The surface this nanobody covers is mostly loop: a stretch near each end of the target chain, with part of a helix alongside. The target is a bacterial transporter, or possibly one domain of it. Every structure and binding outcome here is a computer prediction, not a measurement.

Target: MSKEQPNNPLHGVTLEQVVVKLQEHYGWNGLAERIDINCFKSDPSVKSSLKFLRKTQWARDKVEHLYISTFEKRFPWK

Starting nanobody: EVKLVESGGGLVQPGGSLRLSCAASGFKFPFYSMGWYRQTPGKQRDLVADIGYLGDADYGDSVKGRFTISRDNTKNTVYLQMNSLKPEDTAVYYCARPSDDPDDDTVYWGQGTQVTVSS

Folding the sequences together gives this model.
């Protein structure tokens, strides 16, 4: 298929990849500071986080919002 | 296809105000940073303001305090409110979106809208 621009920063990014990249960037403590959900505070893991996020749309929305804002491409200020 | 259409330019006296608009289509507009550049003849386009996913804005030093960038994600539109306009603000203003490619500093451009500040 075509190699067109995705025009969507979530294109081809799984929820697992979102959680992994955020955890690598902020750490579990940093995630818990930014999104107040227990799976980031109490015995956190990627597996337990995915289990909760897949069934909890409001939390998934917050996590995806954080991902976009954290890794968004900004303009090159000079 | 990515499409950006600027409007709202015109002739205004020093000290006046203008509001530029940019209608966007062809991409997930709410997820992207958006920006305004300006260009005077014979010079490169200069970044004037940008606005991020969360609505956080940055400005060039020469326009800080006078210009306000904003966005309306329900209308896929970005705005530039320009107050206290000066003759040096005379330029073609371009709406912009960054490339998706992290290694590519190019941007998508609109056609531009002329702003002329003259007594």
């Amino acid at each position: 298929m075509s190699k067109e621009q995705p025009n969507n920063p979530l294109h081809g990014v799984t929820l697992e990849q979102v959680v992994v990249k955020l955890q690598e960037h902020y750490g579990w403590n940093g995630l818990a500071e930014r999104i107040d959900i227990n799976c980031f505070k109490s015995d956190p893991s990627v597996k337990s986080s995915l289990k909760f996020l897949r069934k909890t749309q409001w939390a998934r929305d917050k996590v995806e919002h954080l991902y976009i804002s954290t890794f968004e491409k900004r303009f090159p200020w000079k | 296809e990515v499409k950006l259409v600027e409007s709202g330019g015109g002739l205004v006296q020093p000290g006046g105000s203008l509001r530029l608009s940019c209608a966007a289509s062809g991409f997930k507009f709410p997820f992207y940073s958006m920006g305004w550049y300006r260009q005077t003849p014979g010079k490169q386009r200069d970044l004037v303001a940008d606005i991020g996913y969360l609505g956080d804005a940055d400005y060039g030093d020469s326009v800080k305090g006078r210009f306000t960038i904003s966005r309306d994600n329900t209308k896929n539109t970005v705005y530039l409110q320009m107050n206290s306009l000066k003759p040096e603000d005379t330029a073609v203003y371009y709406c912009a979106r960054p490339s998706d490619d992290p290694d590519d500093d190019t941007v998508y451009w609109g056609q531009g809208t002329q702003v002329t500040v003259s007594s």

Numbering is sequential along each chain rather than by an antibody scheme. Each mutant is made from the parent, the best design so far.

What happens with S99R and D100E, neighbours in the binder's CDR3 loop?

Result: Predicted binding is far weaker, with no reliable pose. In the parent, S99 makes a backbone hydrogen bond with target K73, while D100 bonds with target Q5 and N7. Arginine may be repelled by the lysine, or the longer glutamate may misplace those bonds.

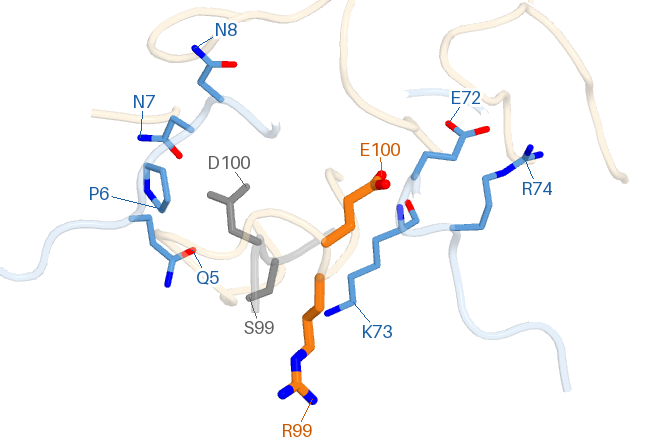
S99R and D100E on the parent's pose near target Q5, N7 and K73, with old side chains gray, new ones orange and target residues blue. Each close-up shows one of several predicted models, with close polar atoms joined by dashes; the text counts only contacts that most of the models share.

How does CDR3 take A96I with D100H?

Result: Predicted binding is much weaker. The mutant cannot be placed with confidence, whereas the parent rests A96 against target F75 and D100 against target P6. Added bulk at either site could be responsible, as could the lost charge.

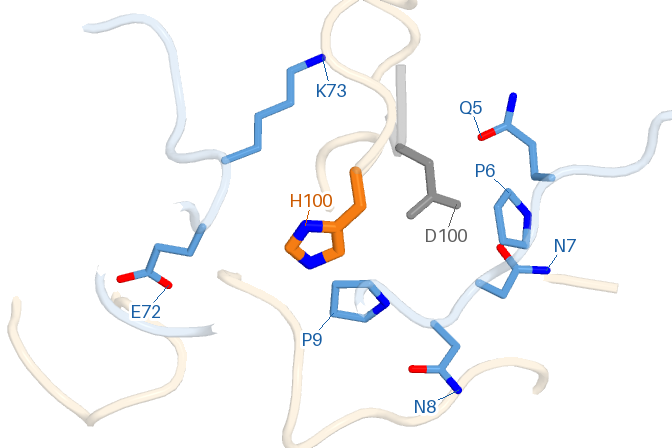
D100H on the parent's pose, beside target Q5, P6 and N7.

What about S33A in CDR1 with S99D in CDR3?

Result: Predicted binding is stronger, and this mutant becomes the parent. A33 gives up serine's hydrogen bonds to target E72 and K73 but still touches R74 and F75. D99 adds a salt bridge to target K73 and contact with Q5. The charge pairing plausibly outweighs the lost bonds, though neither substitution is tested alone.

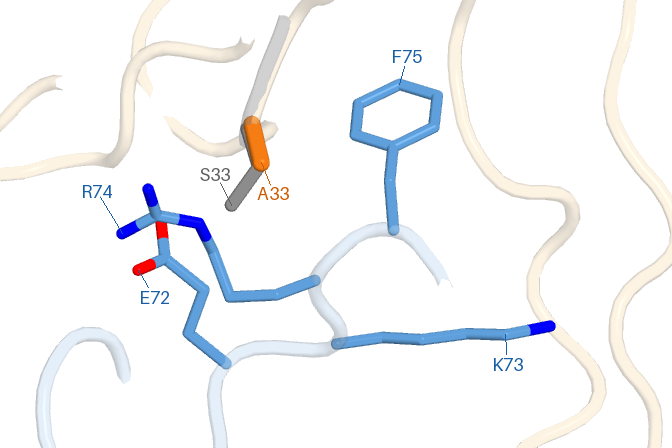
S33A among target E72, K73, R74 and F75.

Suppose L54Q in CDR2 accompanies A96Y in CDR3?

Result: Binding is predicted to be far weaker, and no dependable pose emerges. The parent's L54 lies against target S69, and its A96 against F75. Both isoleucine and tyrosine at 96 now appear in large losses, suggesting limited room there.

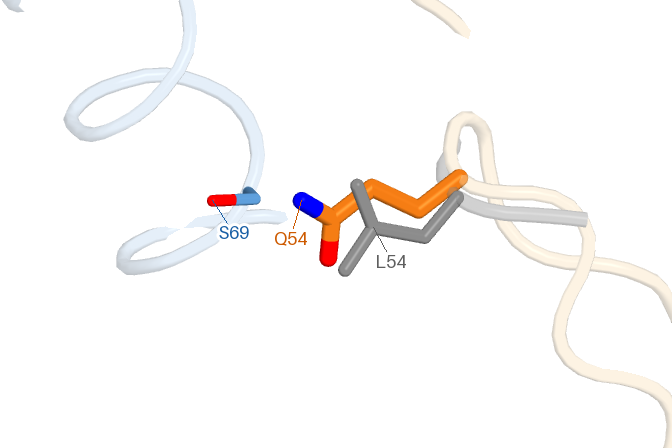
L54Q on the parent's pose, next to target S69.

What do Y53T and D56W do to CDR2?

Result: They make predicted binding weaker. T53 gains a hydrogen bond to target E72 but loses tyrosine's contacts with helix residues H65, I68 and S69. W56 removes a like-charge pairing with target E72, but also a salt bridge to R74. Either loss could account for the decline.

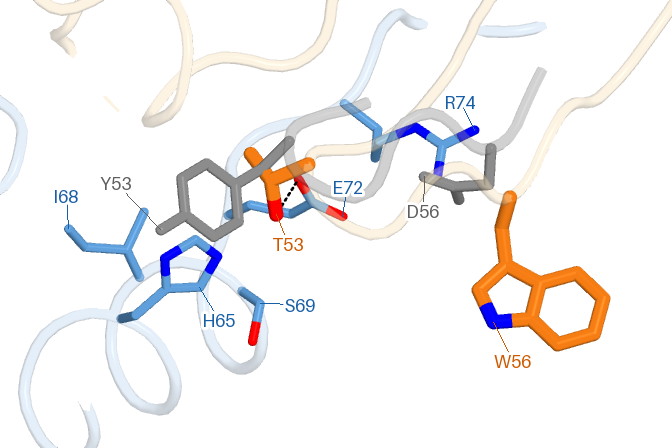
Y53T and D56W with target H65, I68, S69, E72 and R74.

And A33V in CDR1 with D50N in CDR2?

Result: Much weaker binding is predicted, without a trustworthy pose. The parent's D50 forms a salt bridge with target R74 and a hydrogen bond to W77, while A33 touches R74 and F75. Neutral asparagine cannot keep that bridge, and branched valine may crowd the same patch.

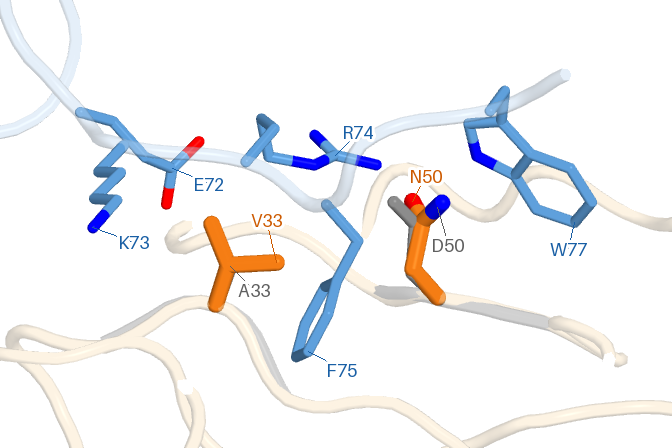
A33V and D50N on the parent's pose, near target R74, F75 and W77.

What follows from F27T and F31V in CDR1?

Result: Predicted binding is weaker. F27 touches target N7 in the parent, and F31 covers target P9, L10 and I68. Neither smaller replacement holds a steady contact, and binder K28 loses its backbone bond to target N7. The rings probably supply needed reach.

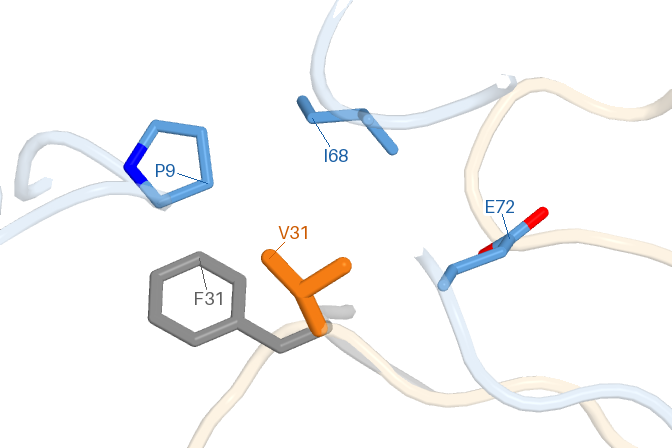
F31V near target P9, I68 and E72, with the parent laid onto the mutant's pose.

How do two histidines, Y53H and L54H, fare in CDR2?

Result: The prediction is far weaker binding. Both hydrogen-bond to target S69, but position 53 loses target H65 and I68, and binder A33 loses target F75. The new polar bonds may compensate poorly, though the contacts hardly explain so large a drop.

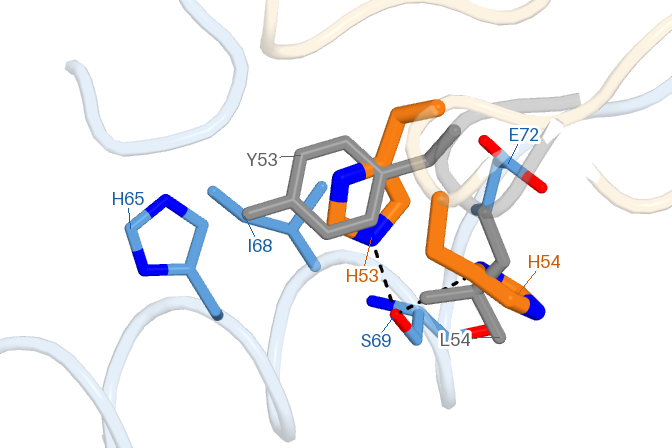
Y53H and L54H beside target H65, I68, S69 and E72.

What if Y53S in CDR2 comes with T106E in CDR3?

Result: Binding is predicted to be stronger, and both substitutions carry forward. S53 trades tyrosine's helix contacts for another hydrogen bond to target E72. Where T106 only grazes target K73, E106 touches target M1 and bonds to its backbone. The ring at 53 is evidently dispensable, but either substitution could supply the gain.

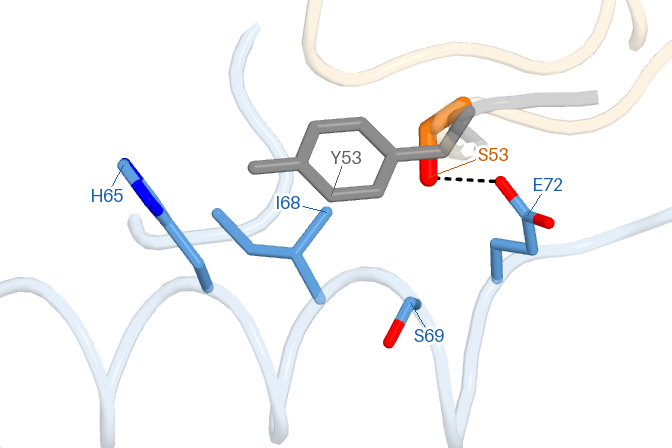
Y53S with target H65, I68, S69 and E72.

Where do K28T in CDR1 and D99S in CDR3 lead?

Result: Predicted binding becomes much weaker. T28 keeps the backbone bond to target N7 but loses contact with N8. S99 replaces the salt bridge to target K73 with a hydrogen bond, and binder D100 lets go of target Q5. This fits a useful charge at 99, although K28T may contribute.

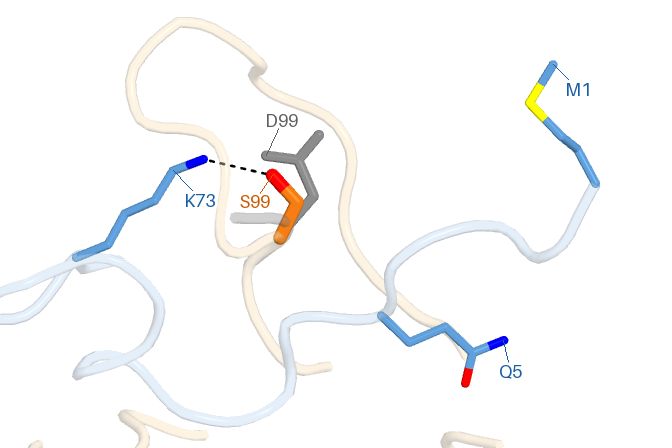
D99S near target M1, Q5 and K73.

What is the effect of R97W and D104E in CDR3?

Result: Far weaker binding is predicted, and the pose is uncertain. In the parent, R97 hydrogen-bonds to target N7 and D104 forms a salt bridge with target K73. Tryptophan may fit poorly, or glutamate may hold the same charge too far out.

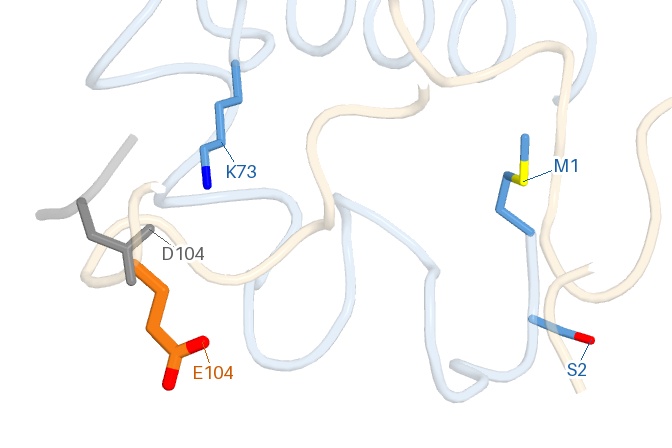
D104E with target M1, S2 and K73.

How about L54N in CDR2 with V107F in CDR3?

Result: Predicted binding is stronger, making this the new parent. N54 touches target S69 as leucine does, while F107 extends valine's contact with target F75 to P76. Elsewhere, binder F31 gains target L10, and binder D56 loses both its bonds to target R74 and its closeness to E72. Broader nonpolar packing is a plausible, unisolated cause.

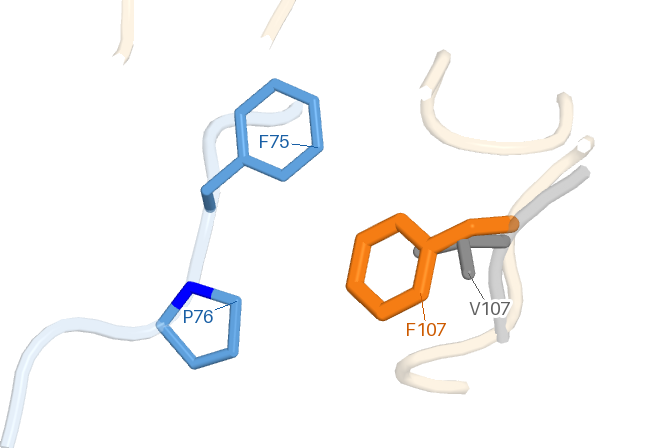
V107F beside target F75 and P76.

What comes of F31M in CDR1 with D100L in CDR3?

Result: Predicted binding is far weaker, with no convincing placement. The parent's F31 sits against target P9, L10, H65 and I68, which flexible methionine may cover less well. Leucine lacks the polar side chain that D100 presents to target Q5, P6 and N7.

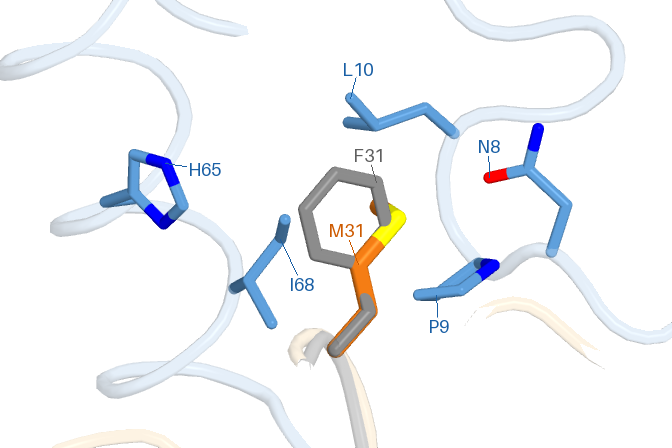
F31M on the parent's pose, among target P9, L10, H65 and I68.

What do G35D in CDR1 and F107K in CDR3 bring?

Result: They bring much weaker predicted binding and no reliable pose. In the parent, G35 just brushes target F75, while F107 covers F75 and P76. Both substitutions put charge beside a nonpolar patch, where shedding water is probably costly.

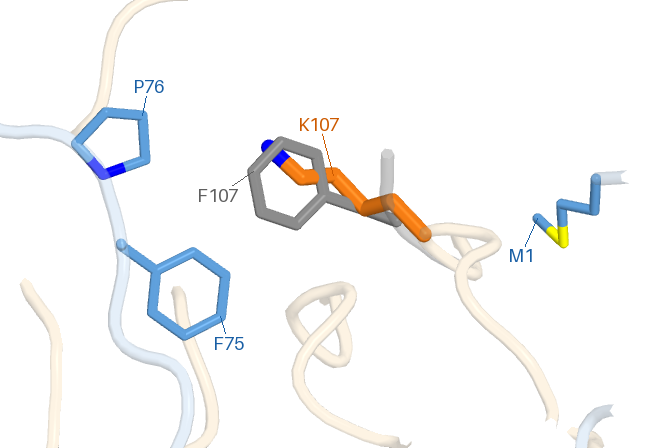
F107K on the parent's pose, near target M1, F75 and P76.

Suppose K28T in CDR1 is paired with S53Y in CDR2?

Result: Predicted binding is much weaker. T28 keeps its contacts with target N7 and N8. Y53 regains the target helix but drops a hydrogen bond to E72, while binder F31 and N54 lose target L10 and S69, respectively. These exchanges do not clearly explain the size of the loss; K28T, present in two large declines, remains a suspect.

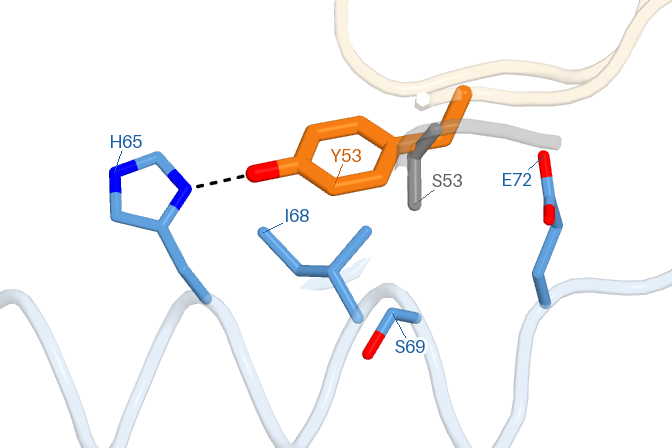
S53Y beside target H65, I68, S69 and E72.

What happens with S53E in CDR2 and F107Y in CDR3?

Result: Binding is predicted to be far weaker. E53 hydrogen-bonds to target H65 but keeps only the backbone bond with E72, and Y107 holds target F75 but loses P76. An acid near E72 may be repelled, and the added hydroxyl may shift the ring at 107.

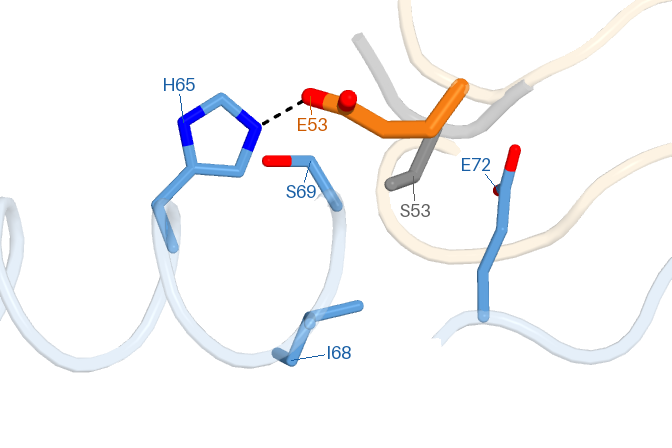
S53E with target H65, I68, S69 and E72.

The best design carries S33A, Y53S, L54N, S99D, T106E and V107F, and its predicted binding is far stronger than the starting nanobody's. Its modelled pose is confident, although E106 no longer shows a steady target contact.

Final nanobody: EVKLVESGGGLVQPGGSLRLSCAASGFKFPFYAMGWYRQTPGKQRDLVADIGSNGDADYGDSVKGRFTISRDNTKNTVYLQMNSLKPEDTAVYYCARPDDDPDDDEFYWGQGTQVTVSS

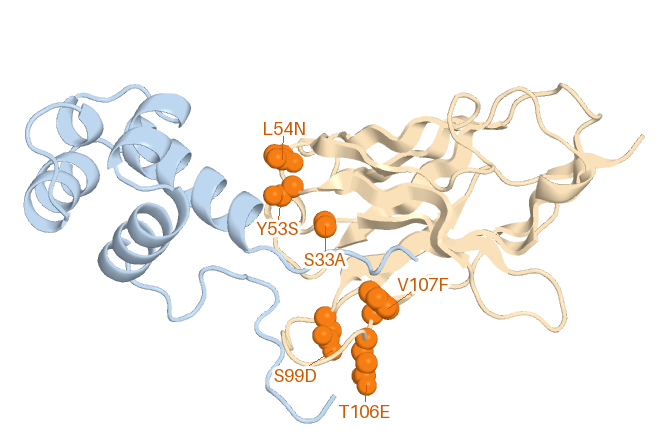
The final complex, with the target pale blue, the binder pale orange and side chains that differ from the start as orange spheres.

So what does this target want? The predictions favor acids facing its basic residues: binder D99 and D104 at target K73, D50 and D58 at target R74, and D101 and D103 at target K3. They favor aromatic rings at binder 27, 31 and 32 along target N7 to L10, with K28, R97 and D100 retained along that same loop. Around target F75, P76 and W77, they favor a largely nonpolar lining of binder Y37, L47, A96, P98 and F107. A small serine at binder 53 suits target E72.

Because the substitutions come in pairs, the cautions are inferences. On the binder, the predictions argue against bulk at 33 or 96, charge at 35 or 107, shrinking the CDR1 rings, and replacing the aspartates at 50, 99, 100 or 104.